# Designing a minibinder for a dihydroorotate dehydrogenase from Devosia

A lysine on a short helix is the landmark of this site on dihydroorotate dehydrogenase from Devosia. It sits between a leucine and an aspartate, with loops and an alanine-rich helix nearby.

The target sequence: MATPEFIYKVASREIYEASLAAGHFVGQPIDLKDGYIHFSSAPQLGETIRLYFAGLSDQVLFQVPTAPLGETLRWEASRGGDLFPHLFATLPMAAVSNMARLDVPADGVATLPDWVK

The starting binder, 63 residues long: SKLERLERALKLLQYLHRKVNEFVKEADEEGDKEMLGRYKFYMGGIEAAIKYLKEAIEEEKRQ

Predicted starting complex, target first:
Amino acid sequence: MATPEFIYKVASREIYEASLAAGHFVGQPIDLKDGYIHFSSAPQLGETIRLYFAGLSDQVLFQVPTAPLGETLRWEASRGGDLFPHLFATLPMAAVSNMARLDVPADGVATLPDWVK
Amino acid sequence: SKLERLERALKLLQYLHRKVNEFVKEADEEGDKEMLGRYKFYMGGIEAAIKYLKEAIEEEKRQ
Repeated sequence: MATPEFIYKVASREIYEASLAAGHFVGQPIDLKDGYIHFSSAPQLGETIRLYFAGLSDQVLFQVPTAPLGETLRWEASRGGDLFPHLFATLPMAAVSNMARLDVPADGVATLPDWVK
Repeated sequence: SKLERLERALKLLQYLHRKVNEFVKEADEEGDKEMLGRYKFYMGGIEAAIKYLKEAIEEEKRQ
């Protein structure tokens, strides 16, 4: 199985902007508790948003290329036994290749940017 | 304003720092050396981010 070229994170705009100011994204509370930053691949993103972000406005979706992350990125079994990308490091914000503001409808079905592939 | 955004970001990272410090204490008390190592690594990253923010705030106040 080929490693996806990109991985994706949804975070509150507040945390995203704080990360820009600090130069690094350290994670949201669940990431900190688990000791690594949770990401999604493109096929996983819709379900992640529907399950955990339904009805939340003022979010940011951002894209990160996988190749520069090297061995700090691990694909581990999680929800439903599928492999999910986990980053065992803080993320330099310079690594973010795309971002969009995201408001998630109450039914959890968000319209994603065209660059989510 | 830019200064207001930086100060709010600092408060948020300081909150996250306190949360991870709670996790460090819990891992230490439980003898969970693997999670203790993960949390201490994260603590270093958060502290570096806080330092950059404090410097940016000081620079903005001088403008």

All the structures and binding changes here come from computer prediction, and none from laboratory measurement.

The binder meets the target with two helices. At the start, its first helix lays Leu16, Val20 and Phe23 against the target's Leu32, while its second uses Arg38, Tyr39 and Tyr42 to hydrogen-bond to the target's backbone. Each variant is compared with the parent sequence, meaning the best design up to that point.

1. How does arginine in place of the binder's Tyr39 look for binding? Very promising: predicted binding improves greatly. On the second helix, either side chain rests against the target's Lys33 and hydrogen-bonds to its backbone, so these contacts alone don't explain the gain. Arginine's flexibility and positive charge may suit a spot beside the target's Asp34. Among other shifts, the binder's Leu13 and Leu16 now reach the target's Val26. Arg39 joins the parent sequence.

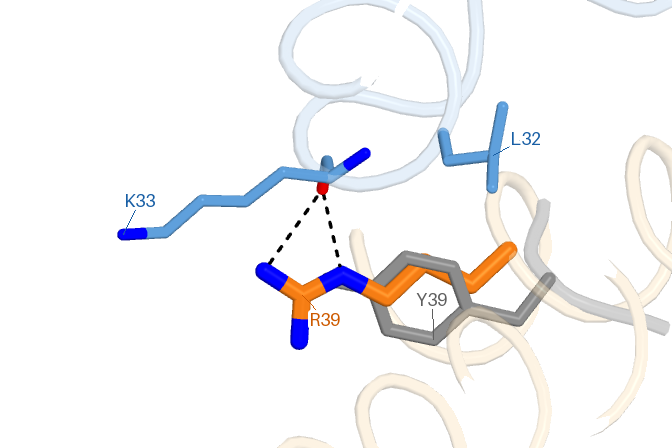
Arginine (orange) in place of the binder's Tyr39 (gray), with the target's Leu32 and Lys33 in blue. Only one of the repeated predictions is pictured each time, with dashes for its possible hydrogen bonds; the discussion ignores those that don't recur across predictions.

2. Would glutamate in place of Arg39 make this binder worse or better at binding the target? Far worse, the prediction says. Arginine holds the target's Lys33, whereas this variant cannot be placed reliably on the target at all. Glutamate reverses the charge and cannot donate a hydrogen bond to a backbone carbonyl, and either could account for the loss.

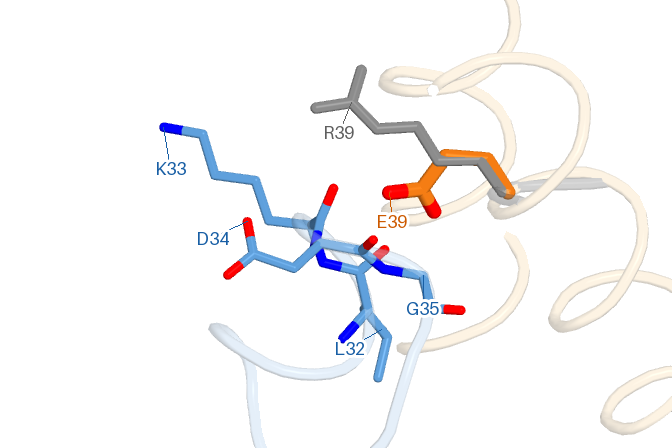
Glutamate in place of Arg39, overlaid on the parent's pose beside the target's Leu32, Lys33, Asp34 and Gly35.

3. Does binding survive phenylalanine in place of the binder's Leu6 intact? Yes, it is predicted to stay about the same. Leucine, early in the first helix, only grazes the target's Ala21, and the larger ring settles against it. That added contact at the rim seems to be worth little, and the parent sequence keeps leucine.

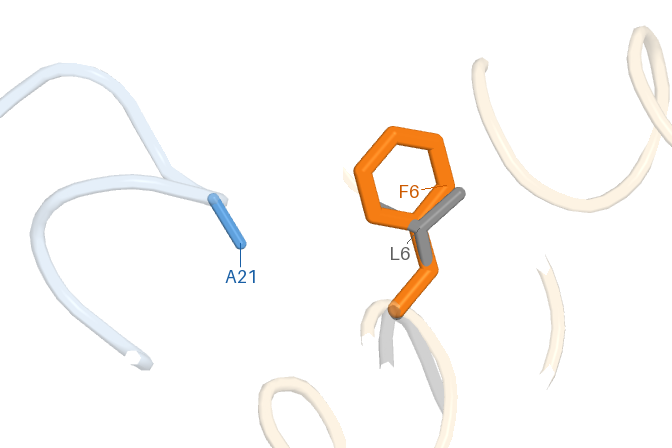
Phenylalanine in place of Leu6, next to the target's Ala21.

4. True or false: with glutamate in place of Tyr52, the binder holds the target less tightly than the parent sequence does? False; computed binding is roughly equal. Tyrosine, late in the second helix, leans on the target's Ala22, which glutamate hardly reaches. The ring therefore appears dispensable, but the mutation brings no advantage and is not kept.

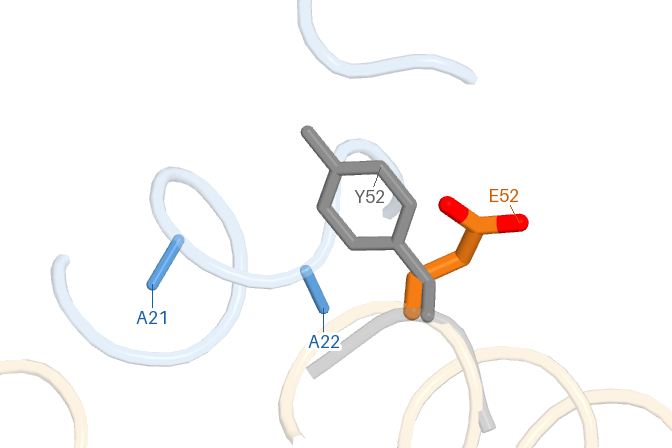
Glutamate in place of Tyr52, with the target's Ala21 and Ala22.

5. Is tyrosine in place of the binder's Ile46 affinity-enhancing, affinity-reducing or affinity-neutral? Strongly affinity-reducing, by prediction. Isoleucine sits midway along the second helix, against the target's Leu32. The variant yields no trustworthy model of the complex, so its contacts are unknown. A long, rigid ring with a polar tip may simply not fit the space that isoleucine fills.

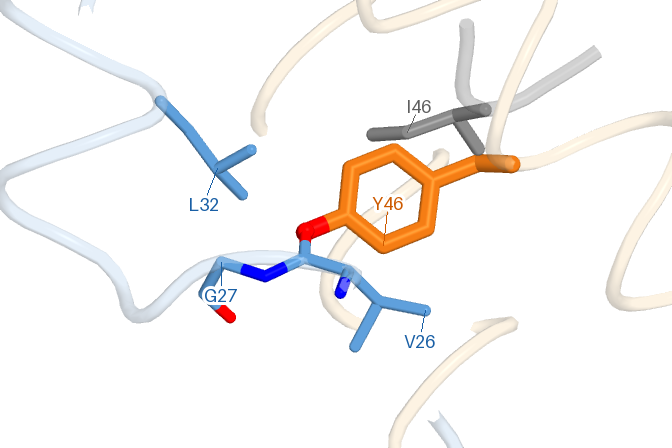
Tyrosine in place of Ile46, near the target's Val26, Gly27 and Leu32.

6. True or false: relative to the parent sequence, tryptophan in place of the binder's Arg39 would favor binding? False; it is expected to disfavor binding heavily. Arginine's hold on the target's Lys33 gives way to an uncertain binding arrangement. Tryptophan can donate a hydrogen bond, but like the original tyrosine it is stiff and uncharged, which suggests that a donor alone is not enough.

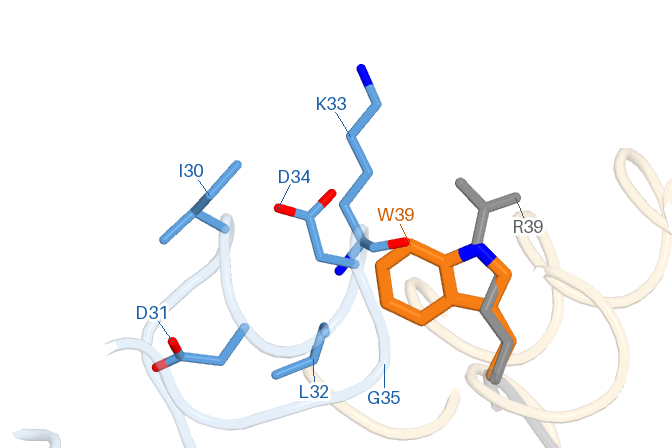
Tryptophan in place of Arg39, overlaid on the parent's pose alongside target residues Ile30 through Gly35.

7. How do methionine in place of the binder's Ala9 and tyrosine in place of its Leu16 look for binding? Poor; modelled binding deteriorates. Both lie on the first helix. Met9 keeps the target's Ala18 and adds Glu17, while Tyr16 keeps the target's Leu32 and trades Val26 for Ile15 and Pro29. Meanwhile, the binder's Arg38 loses its hydrogen bond to the backbone of the target's Asp34. The extra bulk may shift the binder, though neither mutation can be blamed alone.

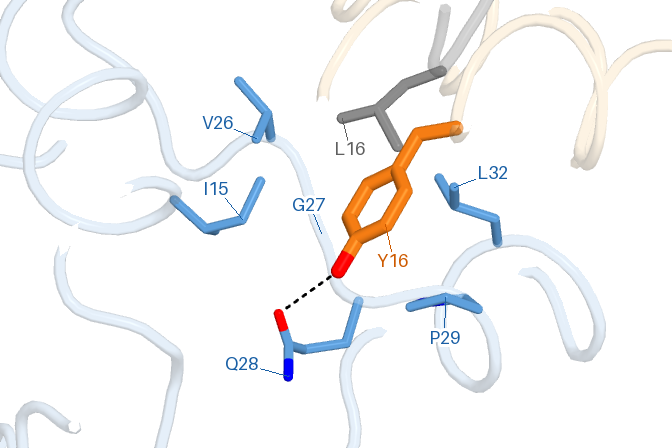
Tyrosine in place of Leu16, among target residues including Ile15, Val26, Pro29 and Leu32.

8. Would glutamine in place of Phe23 make this binder worse or better at binding? Much worse, according to the calculation. From the first helix, phenylalanine covers the target's Leu32 and Lys33; with glutamine, no dependable pose emerges. A polar amide is probably a poor substitute for a ring lying against leucine and the hydrocarbon stem of lysine.

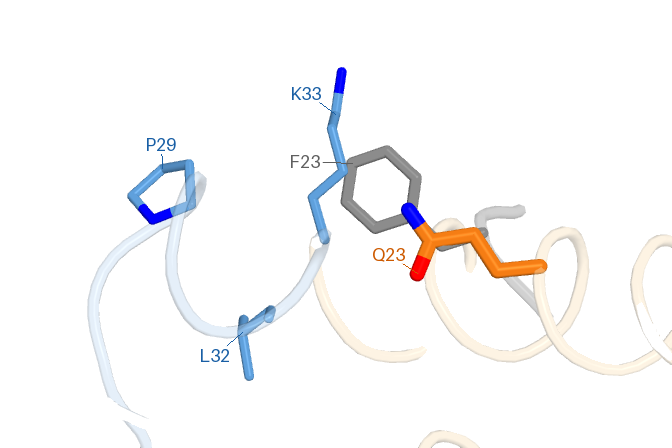
Glutamine in place of Phe23, with the target's Pro29, Leu32 and Lys33.

9. Does binding survive arginine in place of the binder's Met43 together with methionine in place of its Tyr52? Yes, and it is predicted to improve. Both are on the second helix. Position 43 makes no lasting target contact before or after, and Met52 rests on the target's Ala22 as tyrosine does. Elsewhere, the binder's Leu16 regains the target's Pro29, and the binder's Tyr42 exchanges a hydrogen bond to the target's backbone at Val26 for one at Leu87. The credit cannot be divided, and both mutations enter the parent sequence.

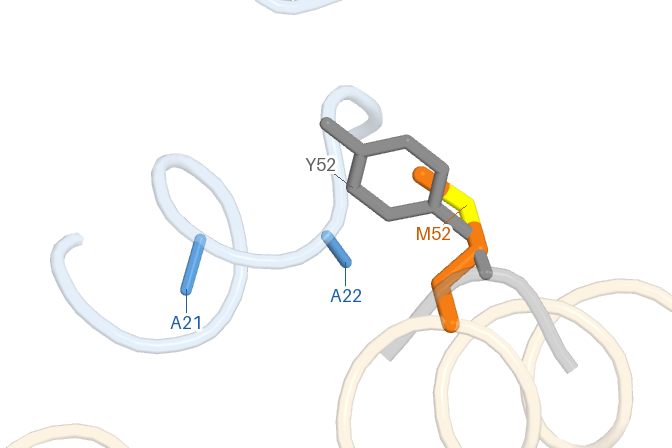
Methionine in place of Tyr52, beside the target's Ala21 and Ala22.

10. True or false: with tyrosine in place of Met35, the binder holds the target less tightly than the parent sequence does? True, its predicted binding is weaker. Either side chain meets the target's Asp34 from the second helix. However, the binder's Leu16 leaves the target's Pro29, and the binder's Tyr42 gives up backbone hydrogen bonds to the target's Leu87 and Ala89 in favor of Val26. The cost may thus be indirect.

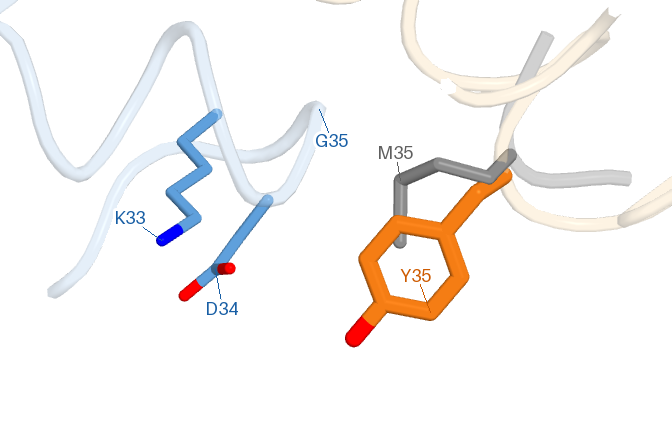
Tyrosine in place of Met35, with the target's Lys33, Asp34 and Gly35.

11. Does methionine in place of the binder's Leu6 count as enhancing, reducing or neutral for affinity? Reducing, in the model. Leucine's light touch on the target's Ala21 disappears, and methionine finds no regular partner. The binder again loses the Leu16 contact with the target's Pro29 and the Tyr42 hydrogen bonds to the target's Leu87 and Ala89. The contacts don't reveal why so peripheral a mutation has this reach.

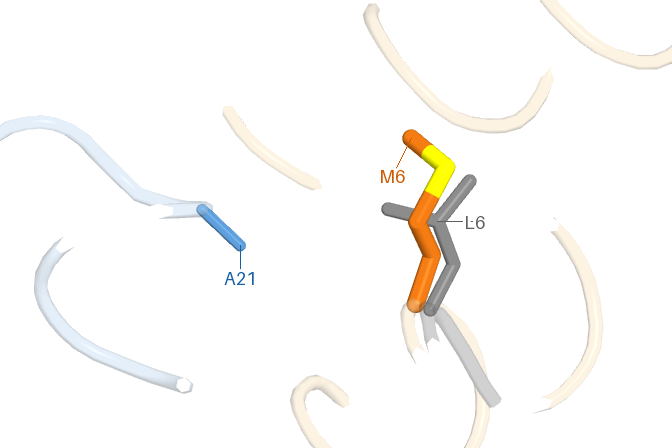
Methionine in place of Leu6, shown with the target's Ala21.

12. True or false: aspartate in place of the binder's Arg39 would favor binding over the parent sequence? False; computed binding falls sharply. The hydrogen bond to the backbone of the target's Lys33 is gone, and the short side chain only brushes the target's Leu32, Lys33 and Gly35. As with glutamate, a negative charge is probably unwelcome near a backbone carbonyl and the target's Asp34.

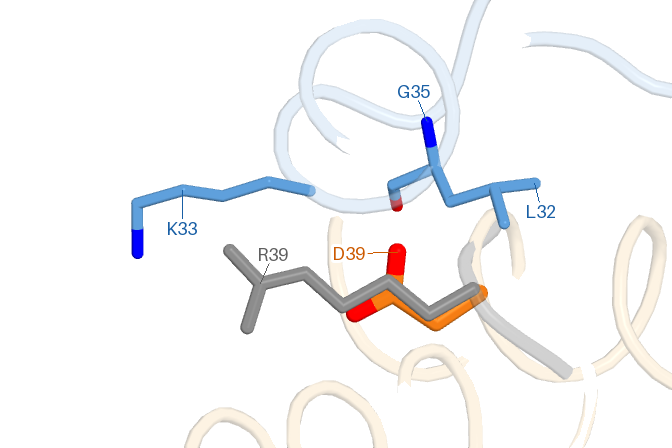
Aspartate in place of Arg39, near the target's Leu32, Lys33 and Gly35.

13. How do tryptophan in place of the binder's Leu13 and serine in place of its Phe41 look for binding? Very poor; predicted binding deteriorates badly. In the parent, Leu13 on the first helix meets the target's Val26, and Phe41 on the second covers the target's Ala89. The variant's placement is too uncertain to read. Tryptophan may crowd the interface, serine may remove useful nonpolar surface, or both.

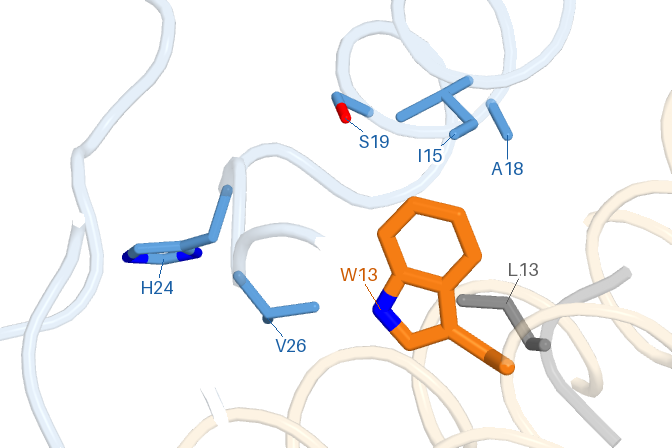
Tryptophan in place of Leu13, with the target's Ile15, Ala18, Ser19, His24 and Val26.

14. Would glutamine in place of Met52 make this binder worse or better at binding? Worse, as modelled. Glutamine is similar in length but more polar, and it scarcely meets the target's Ala22, where methionine rests. The binder's Tyr42 also loses its hydrogen bonds to the target's Leu87 and Ala89. Since glutamate and tyrosine perform alike here in an earlier parent, methionine's particular fit may matter more than contact with Ala22 as such.

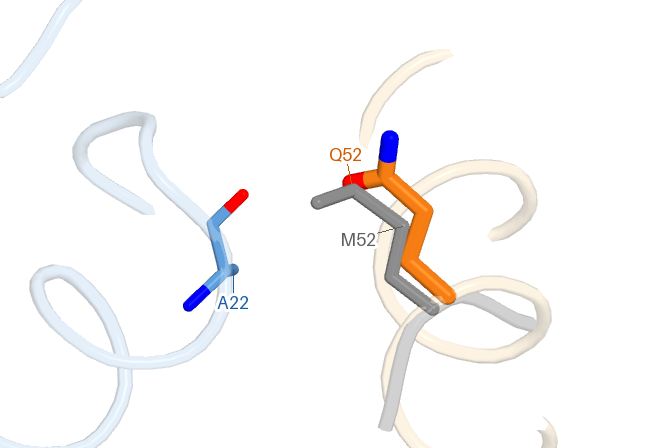
Glutamine in place of Met52, next to the target's Ala22.

15. Does binding survive phenylalanine in place of both Arg39 and Tyr42 of the binder? No, it is predicted to weaken greatly. Phe39 only skims the target's Lys33 and its neighbors. Phe42, a turn further along the second helix, still nestles against the target's Gly35, Tyr36 and Ile37, but lacks the hydroxyl that bonds to the Leu87 and Ala89 backbone. Lost hydrogen bonds are a likely cause, though each mutation's share is unknown.

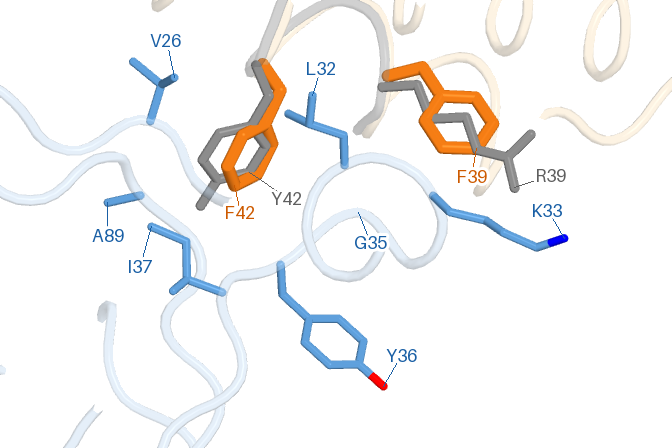
Phenylalanine in place of both Arg39 and Tyr42, among target residues including Lys33, Gly35, Tyr36, Ile37 and Ala89.

16. True or false: with phenylalanine in place of Ala49, the binder holds the target less tightly than the parent sequence does? False; expected binding is about equal. Alanine on the second helix hardly reaches the target, whereas the ring lies against its His24, Val26 and Thr90. In exchange, the binder loses the Leu13 contact with the target's Val26 and a hydrogen bond from its Gly45 backbone to the target's His24. Gains and losses may cancel, and alanine stays.

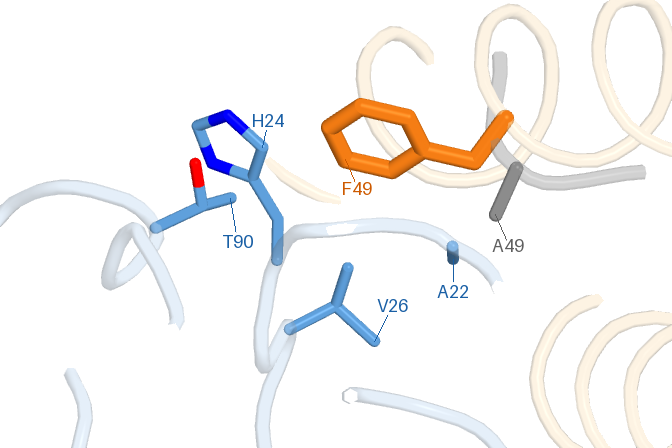
Phenylalanine in place of Ala49, with the target's Ala22, His24, Val26 and Thr90.

17. Is phenylalanine in place of the binder's Leu13 affinity-enhancing, affinity-reducing or affinity-neutral? Affinity-enhancing, by prediction. Where leucine meets only the target's Val26, the ring also spans the target's Ala18, Ser19 and Ala22. These small residues plausibly leave room for a flat aromatic side chain, and filling it seems to outweigh the lost hydrogen bond between the binder's Gly45 and the target's His24. Phe13 is kept.

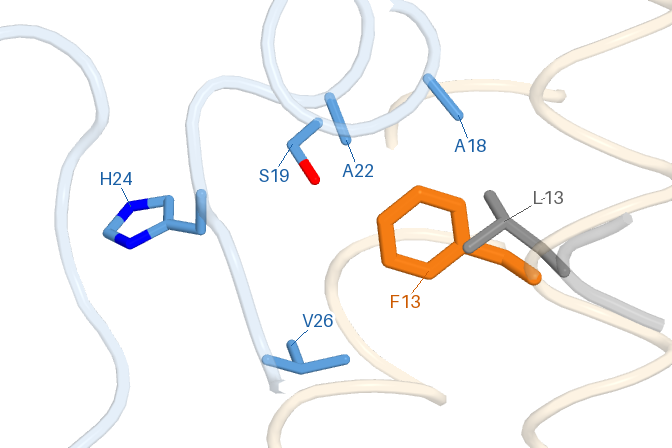
Phenylalanine in place of Leu13, with the target's Ala18, Ser19, Ala22, His24 and Val26.

The best design overall carries Phe13, Arg39, Arg43 and Met52. Its interface is modelled with confidence, and it is predicted to bind far better than the starting binder.

Its sequence: SKLERLERALKLFQYLHRKVNEFVKEADEEGDKEMLGRRKFYRGGIEAAIKMLKEAIEEEKRQ

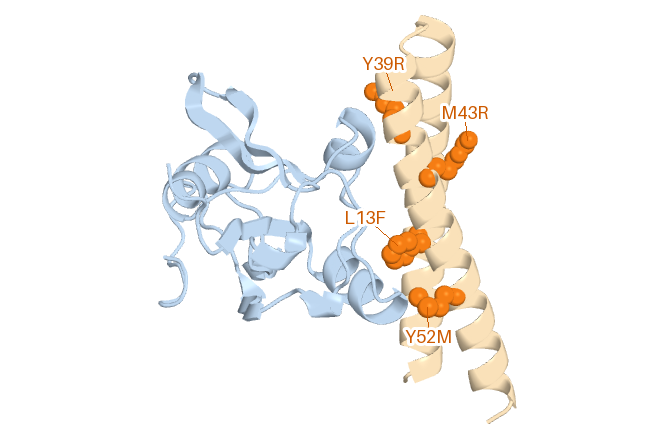
The whole final complex, with the target in pale blue, the binder in pale orange and the side chains that differ from the start as orange spheres.

So what does this target want from a binder? The predictions favor hydrogen bonds to its backbone, surrounded by well-fitted nonpolar packing. The clearest preference is arginine at binder position 39, facing the target's Lys33. The best design also bonds through Arg38 to the target's Asp34 and through Tyr42 to the target's Leu87 and Ala89, although neither binder residue is tested alone.

For packing, the predictions favor the binder's Phe23 and Ile46 around the target's Leu32, and Phe13 over the small residues near the target's Val26. They prefer methionine to glutamine at binder position 52, while the separate value of Arg43 remains unknown.

They argue against acidic or aromatic residues at binder position 39, glutamine at 23, tyrosine at 35 or 46, and methionine at 6. Extra contact is no guarantee either: phenylalanine at 6 or 49 leaves predicted binding about the same, and enlarging 9 and 16 together lowers it. Added bulk appears to pay only where the target has room and the main backbone hydrogen bonds stay in place.